# Reshaping a minibinder against a Bacteriovorax DUF309 protein

The target was a DUF309 domain-containing protein from an unclassified Bacteriovorax.

Target sequence: MSEIKRFCPQREFPEYAFTPGQNAHPLKEGGHMFESGEPECPQLFSSSFRDHEDFLYAVDLINYEYYWESHAYLEAIWNASGRTSQEALLCKALIKVAAAGVKVRMSQVEPAKNHMMRCLEILEDLEMICCGLKVEVLRKDSSALVSHMFSKSPEGLPKIVIKLSI

Starting binder: QNAERRRRIVRRERKLFYRILMKLMRAPQSSKSSHDDGDDYGNDDSRYHPPFDDNDSVYSNDVVRIFMLAFLIFDEELDRLAQ

Backbone model:
């Protein structure tokens, strides 16, 4: 049993983690988001991120490999947060981490690597800490993952775990 | 001061390096497999790119190894300079 800290433990995970070609699309009939639809999320501020349940949940989703689901929440937060703010840039970087995760599950390492390179590029525009996340930690983990993606099949790739200072 | 300016320079160079390397890794292939949505990943402040777009890159193993070495060497050297 993995011992990964939950930041929003009051919210249950979806019934399954969507992987294209392996299970039902969440937003279509029979999917776990069919009734609720796409998430609607408020604006994120770094000063009050501890009260932003959708952001905390999106981080939990990444850490437990619900990558597609995390991207759905992060996209909604990104759209609500002004697209060029520090908080929006962080969401965009995490969207790329989530996208890479989906591609790895599909055994598509080259698209995954491209998403992670975009993540690394975005991280250089962020301050040292944003929404409780130490950006240098994520950068080093992302760089290590990209290094492995040059030479590895999907089975041997390290996993990124997002850490927040609560 | 000096440490802050050094860090800013290193971050700018690292960002440029990632952008150039991504562009080189996607540079000319057969015309049919180069792009599938028309948007450039380097143009991130104008449009969100869907996370599930496929980008094909077909290079020999030797060229891929050169990209890997460039990534490893440049990232490690920039970390050293930021210290």

Every structure and binding change here was predicted by computer, not measured.

## Pro51Met + Phe52Tyr

In the first round, Pro51Met + Phe52Tyr was predicted to lower affinity. In the binder's loop, Pro51 had rested against the target's His71 and Ala99, and Phe52 against its Trp68, His71 and Val102. The binder shifted, and neither newcomer kept a lasting contact. Losing proline's rigidity or adding a hydroxyl may have unsettled this largely nonpolar fit.

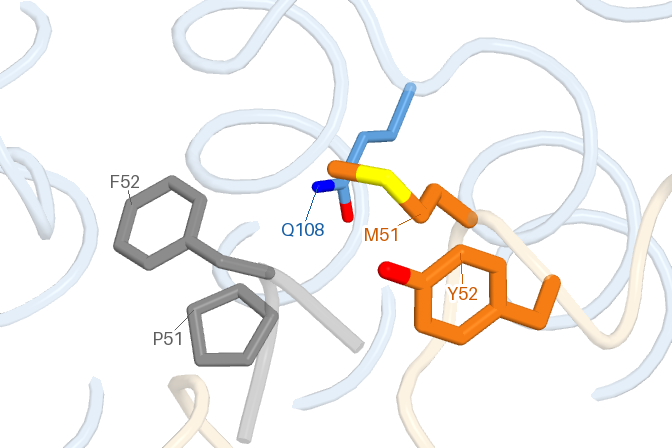
Pro51Met + Phe52Tyr near target Gln108, with the old binder laid onto the new pose, old side chains in gray, new ones in orange and target residues in blue. Each close-up shows one of several predicted models, with close polar atoms joined by dashes; some don't hold up in repeat predictions, and the text doesn't count them.

## Arg14Phe + Met22Glu + Asp45Gln + Phe71Leu

With Arg14Phe + Met22Glu + Asp45Gln + Phe71Leu, the modelled bond with the target was far weaker than in the running best, and no reliable pose emerged. On the binder's first helix, Arg14 had formed a salt bridge with target Glu124, and Met22 had touched target Met117, Arg118 and Glu121. Phe71, on the second helix, had covered target Leu120, Val146 and Phe150, while the loop's Asp45 hardly participated. Lost charge pairing and poorer packing could both have contributed.

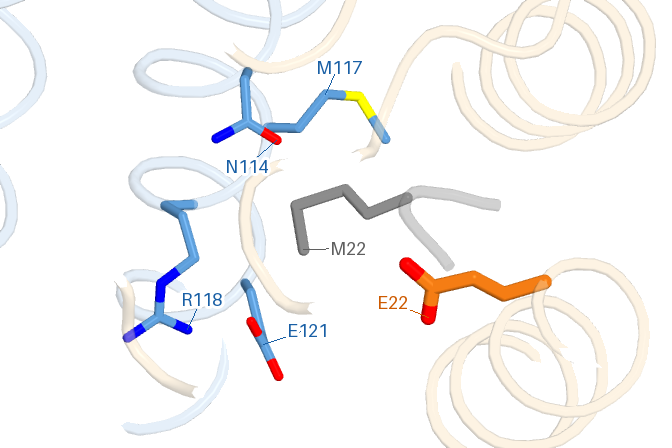
Met22Glu on the earlier pose, beside target Met117, Arg118 and Glu121.

## Arg14Ile + Met25Arg

With Arg14Ile + Met25Arg, the binder was predicted to rank far below the running best. It could not be placed with confidence. Isoleucine had no charge to offer target Glu124, and binder Met25 had lain against target Lys113 and Phe150, where an arginine might meet repulsion from the lysine.

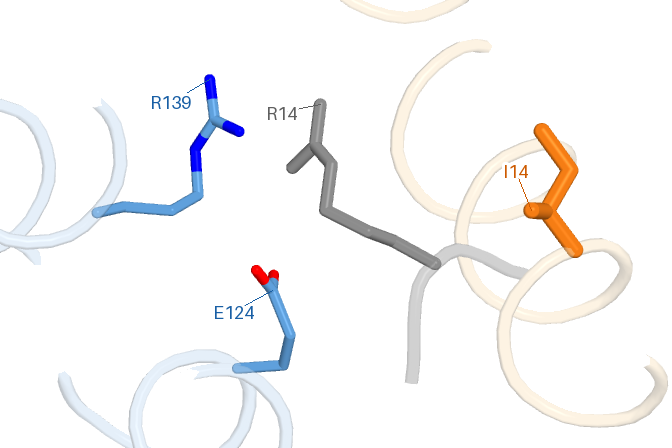
Arg14Ile on the earlier pose, with target Glu124 and Arg139.

## Tyr18Arg + Pro51Tyr

Of the running best and the Tyr18Arg + Pro51Tyr variant, the better predicted binder was the running best, by far. The variant found no dependable pose. Binder Tyr18 had spread its ring from the first helix over target Met117, Leu120 and Glu121, a surface arginine would probably cover poorly. The loop also lost its compact proline again.

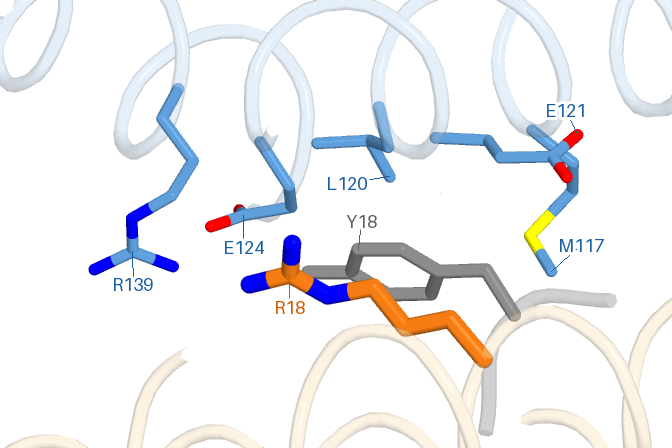
Tyr18Arg on the earlier pose, among target Met117, Leu120 and Glu121.

## Asp75His + Asp79Asn

Against the target, Asp75His + Asp79Asn made for a worse binder in the prediction. Both aspartates, on the binder's second helix, had formed salt bridges with target Arg139, and Asp75 had also hydrogen-bonded to target Ser143. Their replacements only grazed these residues. Negative charge seemed useful here, even with the target's Glu136 near binder Asp79.

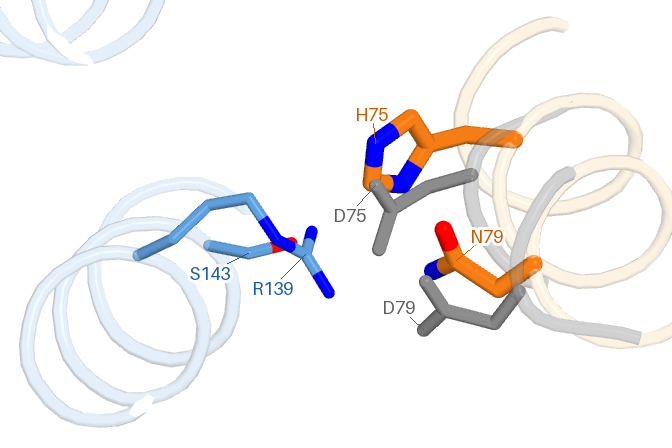
Asp75His + Asp79Asn beside target Arg139 and Ser143.

## Tyr41Val + Asp79Val

After Tyr41Val + Asp79Val, the binder was predicted to bind more loosely. Its loop residue 41 left target Arg118 for His71 and Ala99, and Val79 could not keep the salt bridge to target Arg139. As the pose moved, binder Arg11 also lost its bridge to target Glu124. The new packing apparently did not repay these losses.

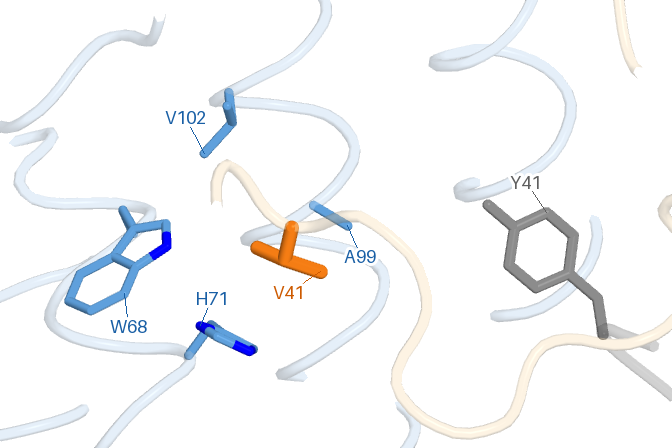
Tyr41Val near target Trp68, His71, Ala99 and Val102, with the old binder laid onto the new pose.

## Tyr48Glu + Met68Trp

Tyr48Glu + Met68Trp was predicted to enhance affinity and became the running best. On the binder's second helix, Met68 had reached only target Phe150. Tryptophan extended across target Met117, Leu120, Ser143, Val146 and Phe150 and hydrogen-bonded to Ser147, as suits a broad ring with a polar nitrogen. In the loop, Glu48 traded tyrosine's packing around target Trp78 and Ile95 for a salt bridge with Arg118. Either replacement, or both, could explain the gain.

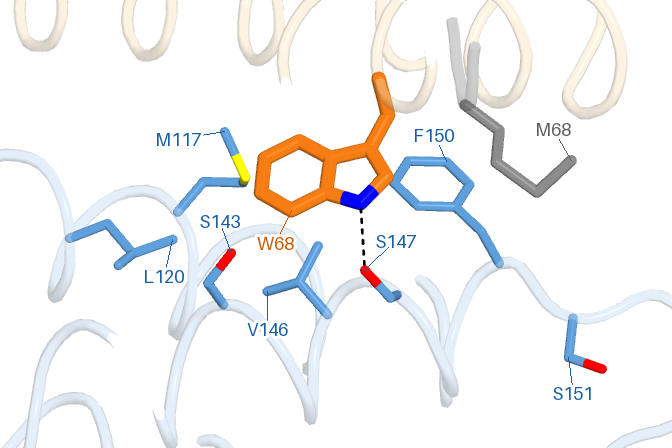
Met68Trp among target Met117, Leu120, Val146, Ser147 and Phe150.

## Asn43Tyr + Trp68Ser

In the Asn43Tyr + Trp68Ser variant, the computed bond with the target was weaker than in the running best. The binder's small Ser68 retained only target Phe150, while Tyr43, at a previously idle loop position, just brushed the target's own Trp68. This supported the value of a large side chain at binder position 68, without isolating it.

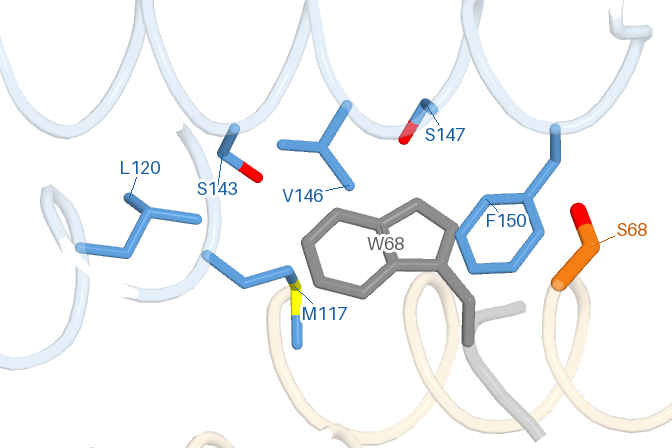
Trp68Ser facing target Met117, Leu120, Val146, Ser147 and Phe150.

## Arg14Leu + Met22Arg

With Arg14Leu + Met22Arg, the binder ranked far below the running best in the prediction, and its pose was uncertain. Leucine could not pair with target Glu124, and arginine brought positive charge to a site that had touched target Met117 and Arg118. Both charges had now fared badly at binder position 22, though always alongside the loss of Arg14.

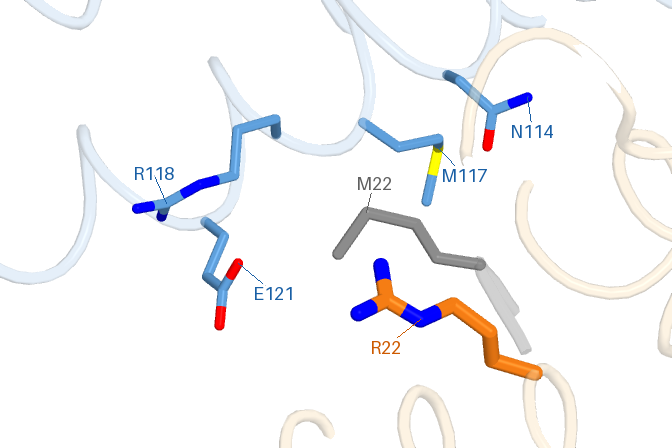
Met22Arg on the earlier pose, beside target Met117, Arg118 and Glu121.

## Asn61Glu + Asp62Glu

Between the running best and Asn61Glu + Asp62Glu, neither was clearly the better predicted binder, so the running best stayed. On the binder's second helix, Glu61 exchanged a hydrogen bond to target Lys113 for salt bridges with Lys113 and Lys152, but sat near the target's Glu110. Attraction and repulsion may have cancelled. Binder residue 62 lost only a faint touch on target Lys152.

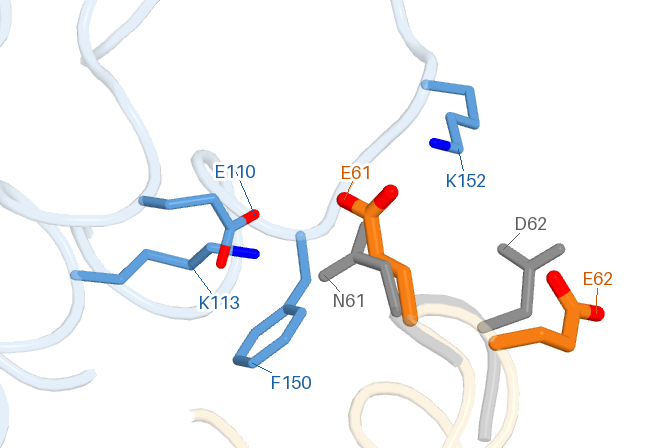
Asn61Glu + Asp62Glu near target Glu110, Lys113 and Lys152.

## Arg11Tyr + Met25Ile + Asp45Leu + Arg65Lys

Arg11Tyr + Met25Ile + Asp45Leu + Arg65Lys made for a much worse binder in the model. On the first helix, Tyr11 gave up arginine's salt bridge with target Glu124 and lay against Glu127 and Met128, while Ile25 lost the packing on target Lys113 and Asn114. Binder Leu45 stayed disengaged, and Lys65 still met target Phe150. Binder Arg14 lost its Glu124 bridge too, suggesting that the first helix's modelled grip had loosened.

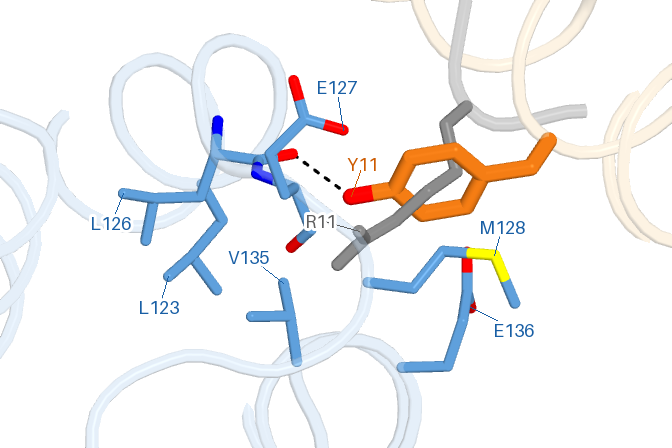
Arg11Tyr near target Leu126, Glu127 and Met128, with the old binder laid onto the new pose.

## Asp37Ser + Asp44Gln

After Asp37Ser + Asp44Gln, the binder was expected to bind about as before, and the pair was not kept. Neither loop position held the target steadily before or after, which probably explains why their charges were dispensable.

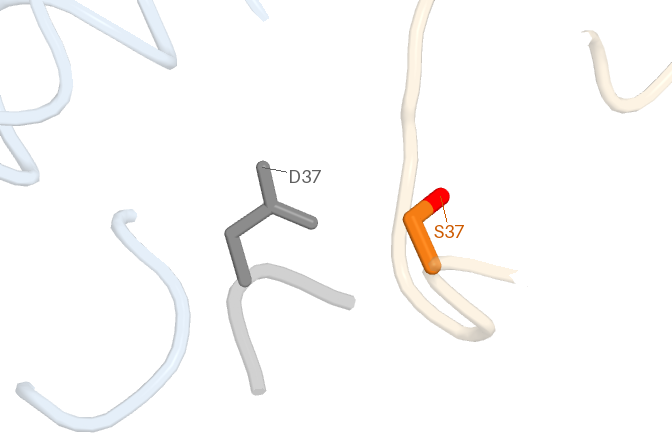
Asp37Ser, with the old binder laid onto the new pose and no target residue close enough to draw.

## Arg14Leu + Asp62Ser

Arg14Leu + Asp62Ser was predicted to lower affinity sharply. The binder adopted a different pose, with neither new residue engaged. Its Asp62 had scarcely reached target Lys152, so the loss of Arg14 and its bridge to target Glu124 was the likelier cause.

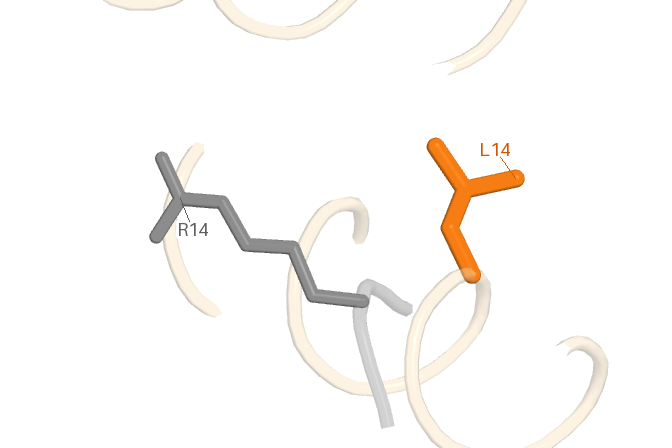
Arg14Leu, with the old binder laid onto the new pose and no target residue within drawing range.

## Tyr18Phe + Met25Phe + Asp39Asn + Asn43Arg

With Tyr18Phe + Met25Phe + Asp39Asn + Asn43Arg, the predicted bond was far weaker than in the running best. Binder Phe18 kept target Leu120 and Glu121 but lost Met117 and Glu124, while Phe25 added Met117 to its contacts. Loop positions 39 and 43 stayed unengaged, and binder Arg11 lost its salt bridge. The missing hydroxyl or the added bulk at 25 may have displaced the helix.

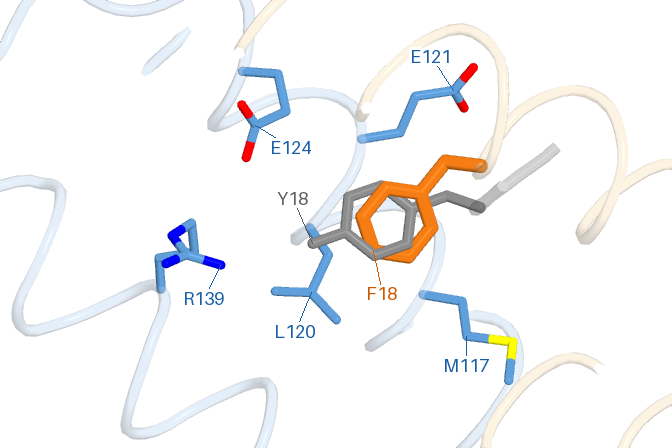
Tyr18Phe among target Met117, Leu120, Glu121 and Glu124.

## Arg11Lys + Met22Leu + His49Phe + Phe52Lys

With Arg11Lys + Met22Leu + His49Phe + Phe52Lys, the binder was predicted to rank above the running best, and it took that place. Binder Lys11 preserved the salt bridge with target Glu124 and a hydrogen bond to the Leu126 backbone, and Leu22 kept methionine's partners. In the loop, where His49 had made no lasting contact, Phe49 settled against target Trp68, His71, Ile95, Ala98 and Ala99. Binder Phe52 had already disengaged, and lysine remained free. The new aromatic packing was a plausible source of the gain, but was never tested alone.

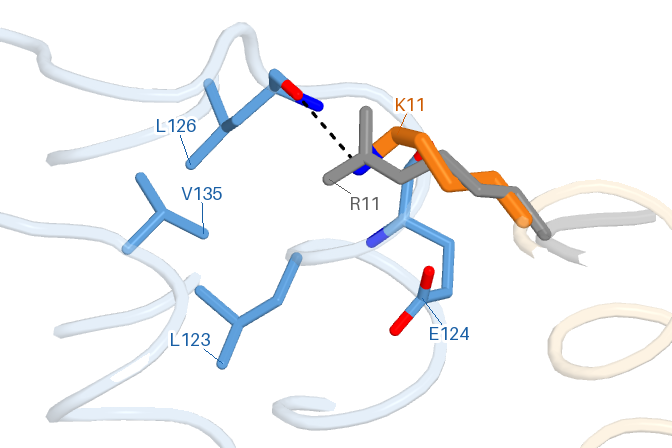
Arg11Lys beside target Leu123, Glu124 and Leu126.

## Tyr41Gln + Asp56Val

Of the running best and Tyr41Gln + Asp56Val, neither was predicted to bind better, and the running best stood. Binder Gln41 dropped tyrosine's contacts with target Ile95 and Lys96, and position 56 stayed out of the interface. That loop packing apparently mattered little.

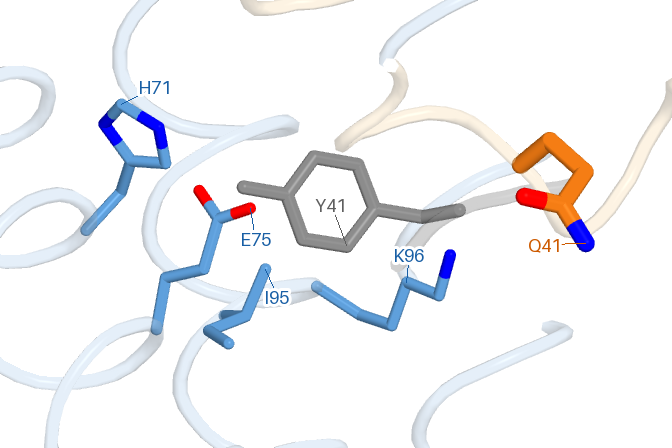
Tyr41Gln near target Ile95 and Lys96.

## Pro51Asn + Asp54Gly

Against the target, Pro51Asn + Asp54Gly made for an essentially unchanged binder in the model and was not adopted. By now binder Pro51 only skimmed target Lys103 and His115, Asp54 was free, and neither replacement engaged. Binder Phe49 lost target Trp68 and His71, however, and the contacts did not explain why this cost nothing.

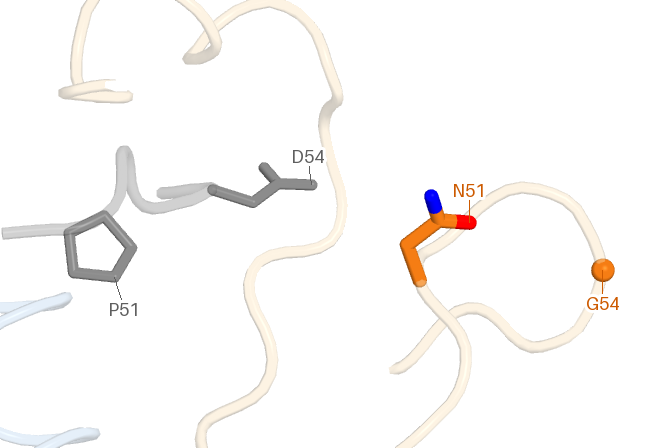
Pro51Asn + Asp54Gly, with the old binder laid onto the new pose and no target residue near enough to show.

## Arg14Pro + Asn55Ser

After Arg14Pro + Asn55Ser, the binder was predicted to bind far more loosely, with no trustworthy pose. Proline removed the charge facing target Glu124 and may have bent the first helix. The loop's Asn55 had only a marginal contact with target Pro111 to lose.

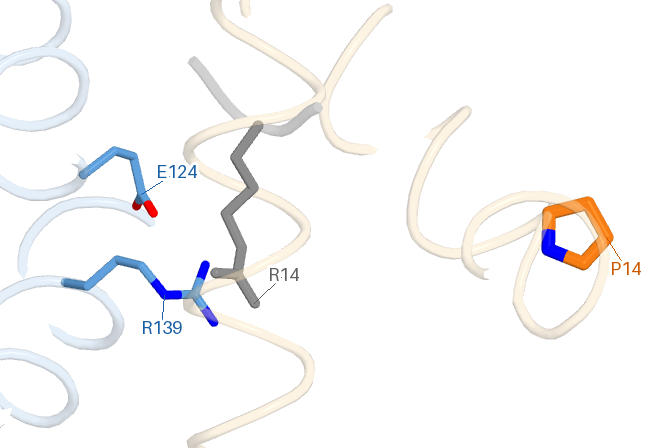
Arg14Pro on the earlier pose, with target Glu124 and Arg139.

## The resulting design

The best design combined Tyr48Glu + Met68Trp with Arg11Lys + Met22Leu + His49Phe + Phe52Lys. It was predicted to bind far better than the starting binder, through a confidently modelled interface.

Final binder: QNAERRRRIVKRERKLFYRILLKLMRAPQSSKSSHDDGDDYGNDDSREFPPKDDNDSVYSNDVVRIFWLAFLIFDEELDRLAQ

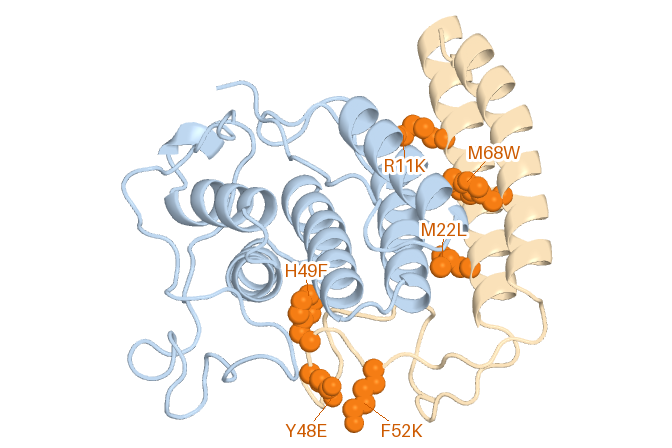
The final complex, with the target in pale blue, the binder in pale orange and side chains that differ from the start as orange spheres.

## What this target wants

Since replacements always came in groups, these preferences are inferences. On the binder's first helix, the predictions favored positive side chains facing the target's Glu121, Glu124 and Asp125: lysine or arginine at 11, with Arg14, Lys15 and Arg19. Every variant lacking Arg14 fared far worse. Around target Met117, they favored Tyr18, leucine or methionine at 22, and Met25.

On the second helix, they favored tryptophan at 68 over the target's Leu120, Val146 and Phe150, and aspartates at 75 and 79 facing its Arg139. In the loop, they favored phenylalanine at 49 against the target's Ile95, Ala98 and Ala99, while binder positions 37, 44 and 56 tolerated change.

The predictions argued against nonpolar residues or proline at binder position 14, charge at 18, 22 or 25, a small residue at 68, and removing the acids at 75 and 79.